Q: The target is a HEPN domain-containing protein from Candidatus Nomurabacteria: MSNQELIKFWFNSSKKDWEVVAVLMRSKSYMHALFFSHLSLEKYLKGMIVSNGGESPISHDLLLLAKRAKINLTDEHAKLLYEVNAFNIKARYDDYKNSFYKKATSEFTKKYISKINKFIIWLKKQ

The starting binder is a nanobody: QVQLVESGGGLVQPGRSLRLSCAASGYLFDVLSLAWYRQAPGKQRELVASIDSDDNTEYADSVKGRFTISRDNGKNTVYLQMNSLKPEDTAVYYCNVGLPDYWGQGTQVTVSS

Folding the sequences together gives this model.
């Protein structure tokens, strides 16, 4: 896969995951919508890393990915990425699943979707 | 899925005004941040204006005081009012919602005497 094809792969994969977020929101599957919002952002950051000539790490850690993408995060954005990291519960699935399900209300989920979307617009300025 | 259709471009003389529209279809419009970008021939695409879900706005320095971004959540539409147009504003104008990263055909604005 050429470098240009790899860049397109990551951004297209991010776009497809975001489309899944919208579907899950409509079906009221809020916990899964949050999980896919993390995946969409993860893949977007991996696209930025490859666009800068870097190699995409095997990681779900948005803070690490932002650092590798050479993004100078504000404190607000770093806090957001720290919080969104929790939506990917792979490492702590058994400990957090039931409490996360209960937290993932419509309003909670819409709040983070809005913050992630606004963060992406900020990234496009960088 | 969110679909974005830009309209309102055209050929105008310097000093005149145009209003661009971006009709969005789909759900979640009221929680999305929206932005207008432009790309002049031979130049990189640049952010012109953005508006978040709380109606906070930001503008490129080159358009401050001349351009106004606004939204109407009842019509799922974002607008760019462009006043005091200059030849330097000639570009294809695109709207975008952050994610998904979609770049359609845009709407051409040409400012020429």
């Amino acid at each position: 896969m050429s470098n240009q094809e790899l860049i397109k792969f990551w951004f297209n994969s991010s776009k497809k995951d975001w489309e899944v977020v919208a579907v899950l929101m409509r079906s009221k599957s809020y916990m899964h919508a949050l999980f896919f919002s993390h995946l969409s952002l993860e893949k977007y950051l991996k696209g930025m890393i490859v666009s800068n000539g870097g190699e995409s790490p095997i990681s779900h850690d948005l803070l690490l990915l932002a650092k590798r993408a050479k993004i100078n995060l504000t404190d607000e954005h770093a806090k957001l990425l720290y919080e969104v990291n929790a939506f990917n519960i792979k490492a702590r699935y058994d400990d957090y699943k039931n409490s996360f399900y209960k937290k993932a209300t419509s309003e909670f989920t819409k709040k983070y979707i809005s913050k992630i979307n606004k963060f992406i617009i900020w990234l496009k300025k960088q | 899925q969110v679909q974005l259709v830009e309209s309102g471009g055209g050929l105008v003389q310097p000093g005149r005004s145009l209003r661009l529209s971006c009709a969005a279809s789909g759900y979640l419009f009221d929680v999305l941040s929206l932005a207008w970008y432009r790309q002049a021939p031979g130049k990189q695409r640049e952010l012109v204006a953005s508006i978040d879900s709380d109606d906070n706005t930001e503008y490129a320095d080159s358009v401050k005081g001349r351009f106004t971004i606004s939204r109407d959540n009842g019509k799922n539409t974002v607008y760019l009012q462009m006043n005091s147009l200059k030849p330097e504003d000639t570009a294809v104008y695109y709207c975008n919602v952050g994610l998904p990263d979609y770049w359609g055909q845009g709407t051409q604005v040409t400012v020429s005497s």

Where does it sit?

A: On a helical target surface comprising W18, E19, A22, M25, R26 and a lysine-rich stretch from K110 to K125. Numbering is sequential along each chain. Every structure and outcome here is a computed prediction, not a measurement.

Q: Step one makes Y27F and G98K. Binder Y27, in CDR1, lies against target A22 and R26; the backbone of G98, in CDR3, hydrogen-bonds to target K124. True or false: affinity rises.

A: True, predicted affinity rises greatly, and this becomes the parent sequence. The pose shifts: F27 has no steady contact, K98 rests on target I121, and binder V31 and D54 gain contacts. This step cannot separate the two mutations.

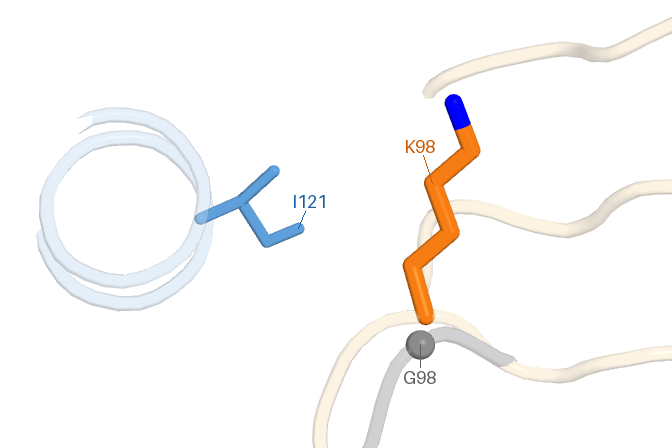
G98K near target I121, with the old binder overlaid on the new pose, the old side chain gray, the new orange and the target blue. Throughout, dashed lines are the polar contacts of just the one model drawn; the text counts only contacts that most of the models share.

Q: Are F27W and V31T bad news? Binder F27 lacks a steady partner, while V31, in CDR1, nestles against target K110, I113 and S114.

A: Yes, predicted binding suffers badly. The pose moves, W27 grazes target A22 and R26, and T31 keeps only I113. Threonine's hydroxyl may suit that spot poorly.

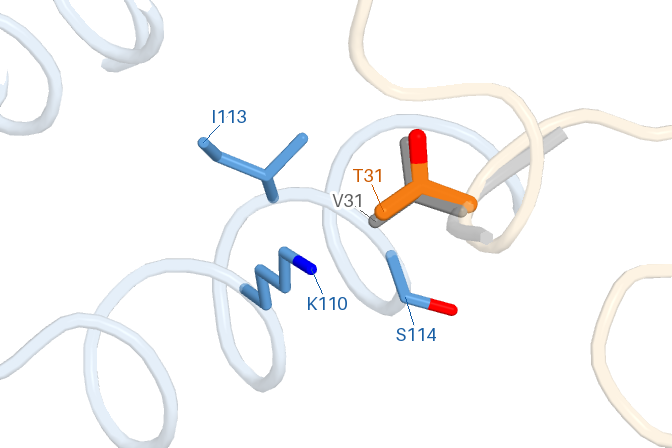
V31T beside target K110, I113 and S114.

Q: Binder L99, in CDR3, touches target N117, I120 and I121, with a backbone hydrogen bond to N117. Does L99Y make a better or worse binder?

A: A far worse one, as modelled, with no reliable pose. The ring is probably too bulky beside those isoleucines.

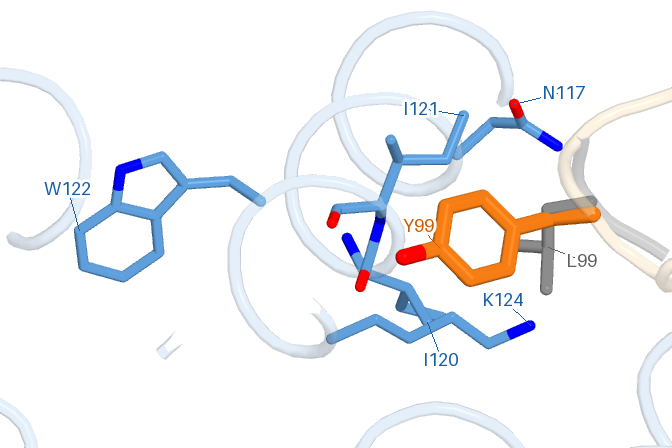
L99Y overlaid on the parent pose, near target N117, I120 and I121.

Q: How does binding shift if L99G removes that side chain instead?

A: Sharply downward, in the prediction. G99's backbone bonds to target K124, and binder D101 and Y102 gain contacts, but these apparently cannot replace leucine's hydrophobic packing.

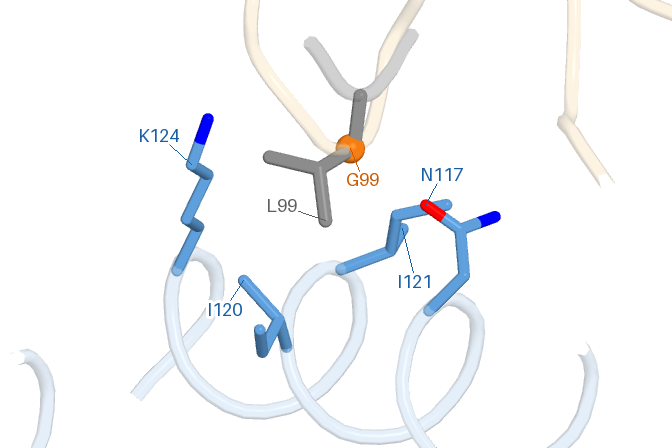
L99G with target N117, I120, I121 and K124.

Q: Binder D30 forms a salt bridge with target K110, and binder Y102 hydrogen-bonds to target E19. True or false: D30N with Y102I boosts affinity.

A: False; expected affinity plunges, and no dependable pose emerges. Losing the charge, the hydroxyl or both could be responsible.

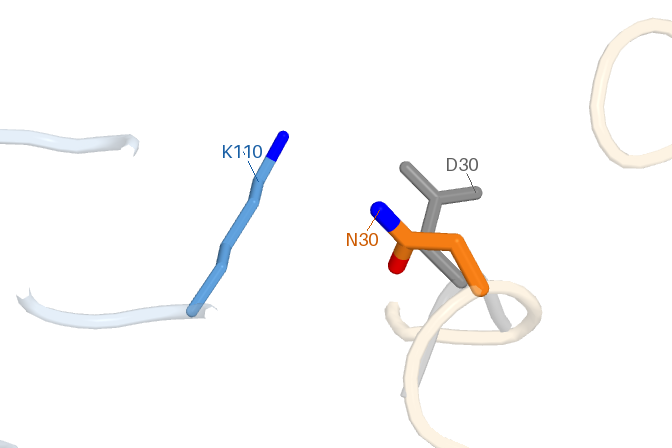
D30N beside target K110.

Q: Do V31D and D52Q spell trouble? Binder V31 sits by target I113, and D52, in CDR2, pairs with target K118.

A: Yes, modelled binding suffers heavily, leaving the pose uncertain. A charge against isoleucine and a lost salt bridge are both plausible costs.

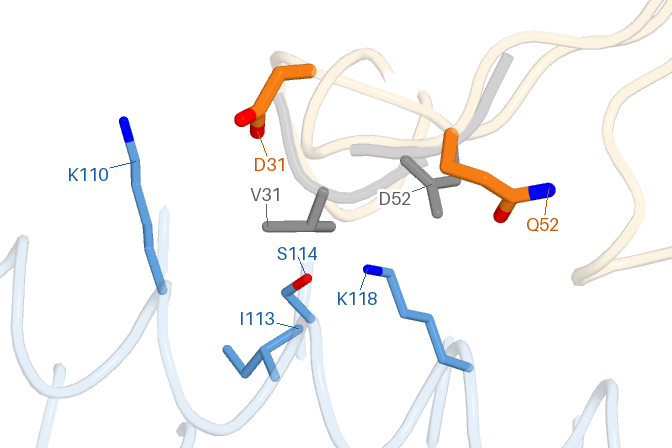
V31D and D52Q overlaid on the parent pose, near target K110, I113, S114 and K118.

Q: Binder L28 touches target M25, and binder S53 hydrogen-bonds to target S114. Better or worse with L28I and S53Y?

A: Far worse, by prediction, without a convincing pose. Tyrosine may not fit where serine bonds, though the reshaped residue 28 could contribute.

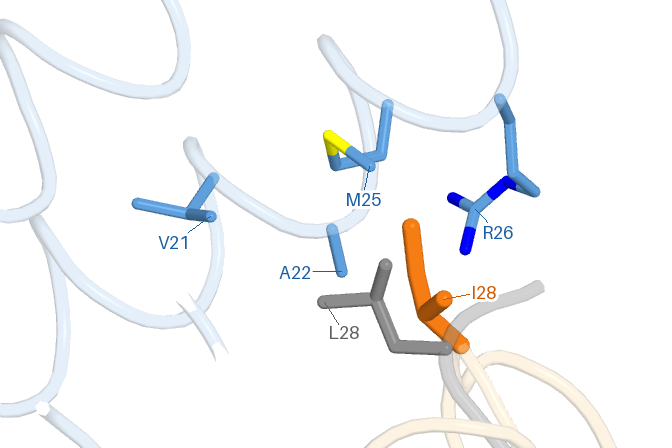
L28I near target A22, M25 and R26.

Q: Which way does binding move with F27L and D54E? Binder F27 has no regular contact; D54 forms a salt bridge with target K118.

A: Downward, in the model. L27 finds no partner either and E54 keeps the bridge, so the contacts don't explain it.

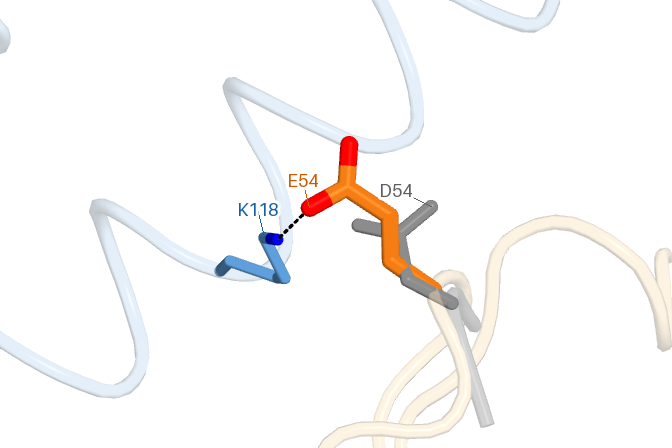
D54E beside target K118.

Q: Binder L32, in CDR1, makes no steady contact in the parent sequence. True or false: L32F raises affinity.

A: True, predicted affinity goes up, and L32F is carried forward. The ring reaches target W18 and A22, probably covering nonpolar surface that leucine misses. Binder L99 also gains target W18 and binder P100 gains E19, although the L28 contact with target M25 and the D52 salt bridge go.

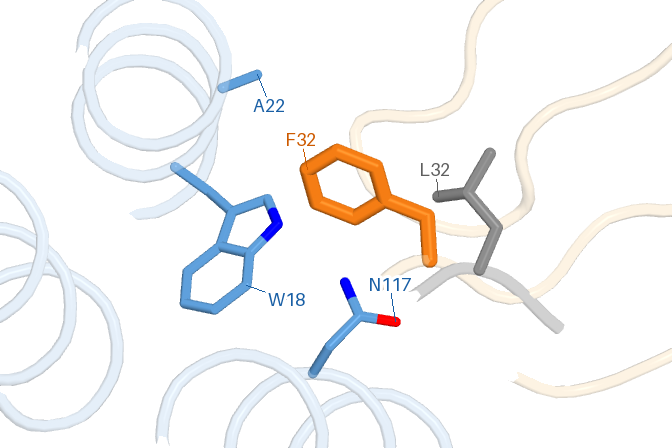
L32F with target W18, A22 and N117.

Q: Are F32H and P100N bad news? Both binder residues touch target W18, with F32 also on A22 and P100 on E19.

A: Yes, computed binding suffers greatly, and no clear pose forms. Polar replacements may cover W18 poorly, and losing proline may loosen CDR3.

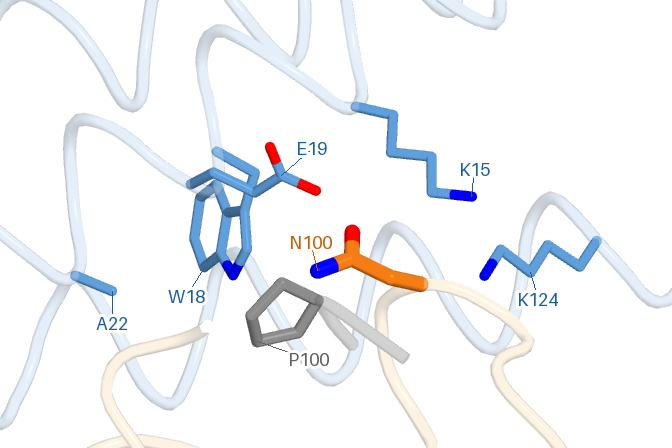
P100N near target W18, E19 and A22.

Q: Binder V31 still meets target K110, I113 and S114, while binder Y102 only brushes E19 and A22. Better or worse with V31S and Y102I?

A: Much worse, as predicted. S31 retains only target I113, and I102 has no lasting contact. Serine may be too small and polar here.

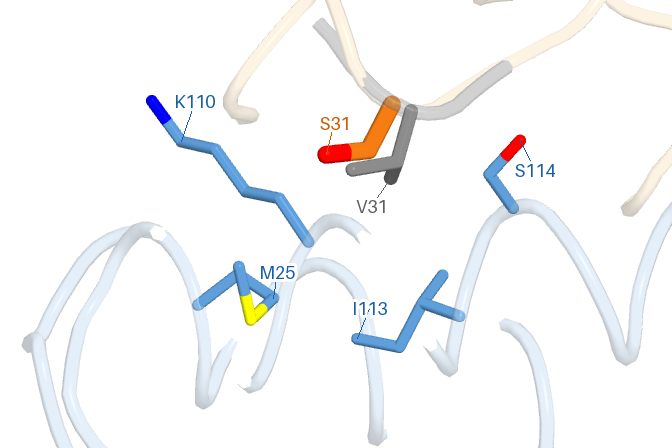
V31S beside target K110, I113 and S114.

Q: How does binding shift with V31I at that same spot, plus D52Y, where the binder's aspartate lies against target K118?

A: Steeply downward, in the model. Yet I31 reaches target M25 while losing S114, and Y52 touches target K118 and I121 and hydrogen-bonds to K125. Binder L99 loses I121, so the larger residues may displace more useful packing.

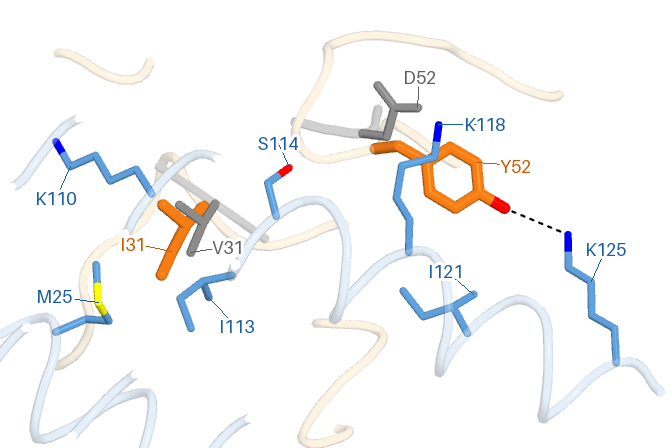
V31I and D52Y with target M25, I113, K118, I121 and K125.

Q: Binder D30 pairs with target K110, and binder L99 contacts W18, N117, I120 and I121. True or false: D30F with L99I boosts affinity.

A: False; predicted affinity falls steeply, with no trustworthy pose. Phenylalanine cannot form the salt bridge, and isoleucine's earlier branch may fit poorly.

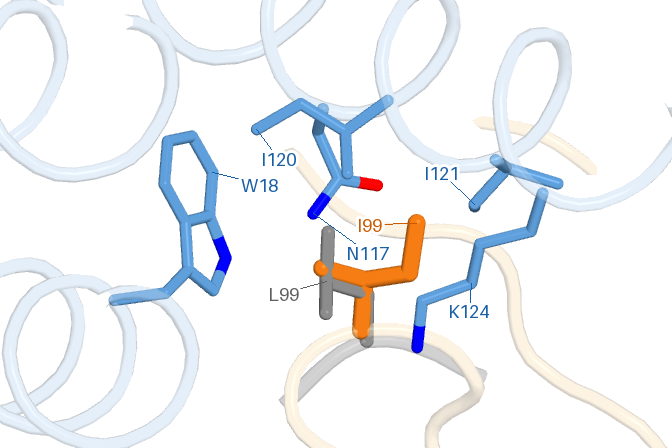
L99I overlaid on the parent pose, near target W18, N117, I120 and I121.

Q: Binder S33 only skims target N117, K118 and I121. Does S33R hurt?

A: Yes, expected binding suffers severely, and the pose is unresolved. Arginine probably crowds the helix and brings positive charge near target K118.

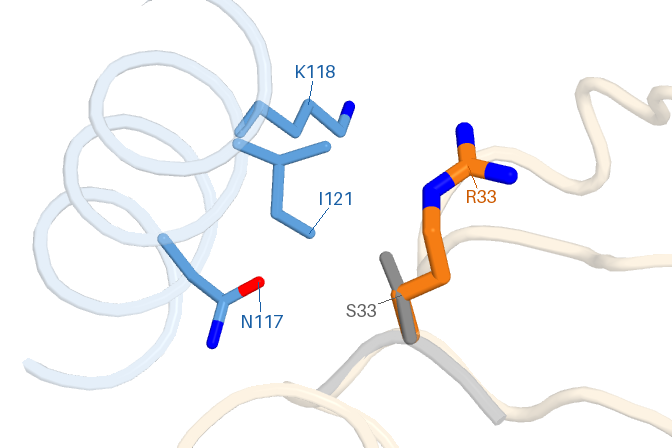
S33R beside target N117, K118 and I121.

Q: Better or worse with V31L and P100Y? Binder V31 occupies the patch around target I113, and P100 rests on target W18 and E19.

A: Far worse, as computed, with no settled pose. Either larger side chain could overfill its space.

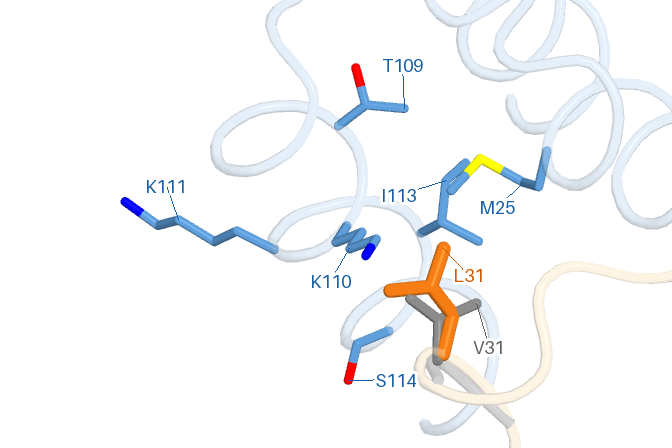
V31L overlaid on the parent pose, near target K110, I113 and S114.

Q: How does binding shift with L28N and N56E? Binder L28 now lies against target R26; N56, in CDR2, has no steady contact.

A: Upward, by prediction, and both join the parent sequence. N28 stays on target R26, and E56 has no regular partner. Binder S33 regains its backbone bond to target N117 and D52 its bridge to target K118, though binder K98 nears the like-charged target K125. Extra negative charge may suit this lysine-rich surface, but neither mutation is tested alone.

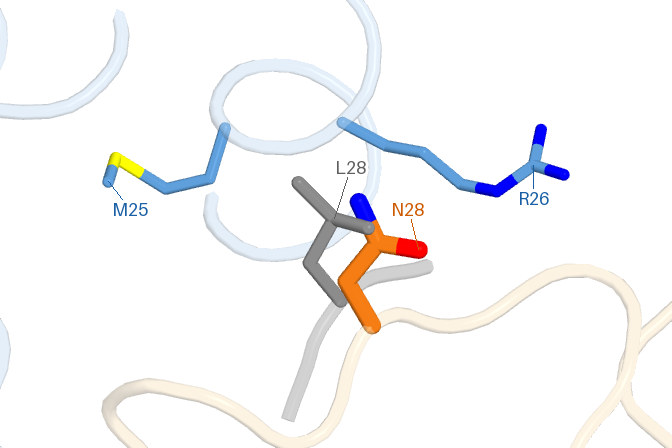
L28N near target M25 and R26.

Q: Binder F27 now touches target A22, and D52 has that bridge. True or false: F27Y with D52Y improves affinity.

A: False; modelled affinity drops sharply. Y27 touches target E19 and A22, and Y52 meets target K118 and I121 without a salt bridge. Binder V31 slips off target K110 and S114, and binder S33 loses its bond, which may outweigh the new contacts.

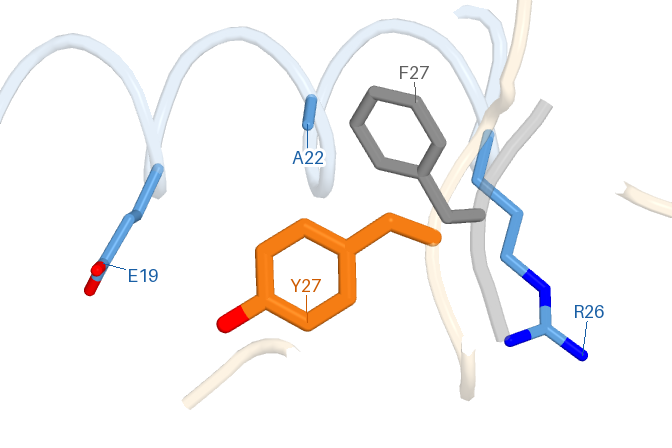
F27Y with target E19, A22 and R26.

Q: Binder K98 leans on target I121 but sits near positive K125. Is the reversal K98G bad news?

A: Yes, predicted binding suffers greatly, although G98's backbone bonds to target K124 again. This isolates the lysine's value: its packing, or a backbone less flexible than glycine's, seemingly outweighs the repulsion.

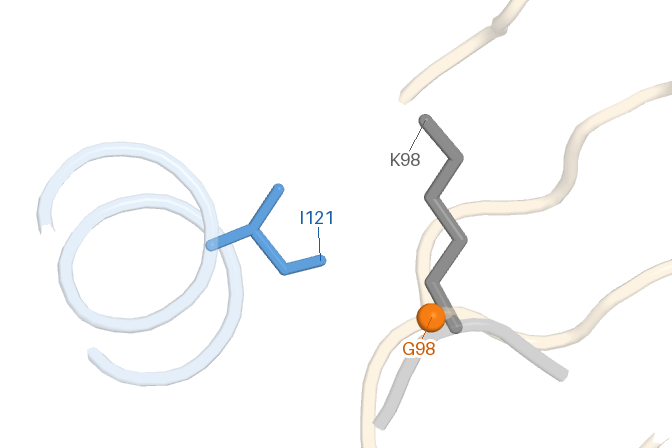
K98G beside target I121.

Q: Better or worse with F27Y and D55G? Binder F27 touches target A22, and binder D55 has no steady partner.

A: Worse, in the prediction. Y27 keeps A22 and G55 has no steady contact, so the contacts offer no clear explanation. Lost negative charge or a looser CDR2 might matter.

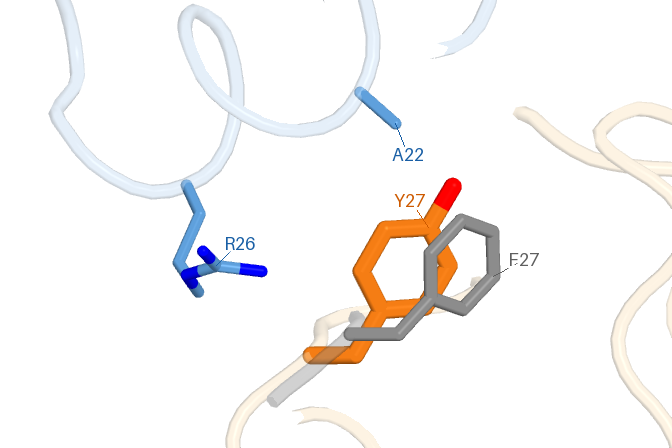
F27Y near target A22 and R26.

Q: Which design comes out best overall?

A: The one carrying Y27F, L28N, L32F, N56E and G98K, with a confidently modelled interface and far better predicted binding than the start: QVQLVESGGGLVQPGRSLRLSCAASGFNFDVFSLAWYRQAPGKQRELVASIDSDDETEYADSVKGRFTISRDNGKNTVYLQMNSLKPEDTAVYYCNVKLPDYWGQGTQVTVSS

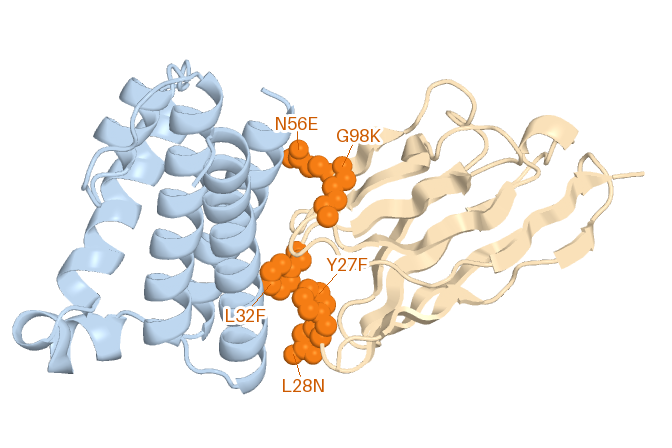
The final complex, with the target pale blue, the binder pale orange and side chains that differ from the start as orange spheres.

Q: What does this target want from a binder?

A: The predictions favor a closely fitted hydrophobic center: binder V31 on target I113, F32 on target W18 and A22, L99 among target W18, I120 and I121, and P100 on target W18. They also favor lysine over glycine at binder position 98, against target I121, and a small residue at 33, whose backbone bonds to target N117.

Around that center they favor acidic side chains facing lysines: binder D30 with target K110, D52 and D54 with target K118, and E58 with target K125.

They disfavor tyrosine or glycine at 99 and arginine at 33. Every variant replacing binder D30, V31, D52 or P100 also fares far worse, though always alongside another mutation. Added bulk helps predicted binding at 32, where leucine makes no steady contact, but extra contacts alone are no sign of improvement.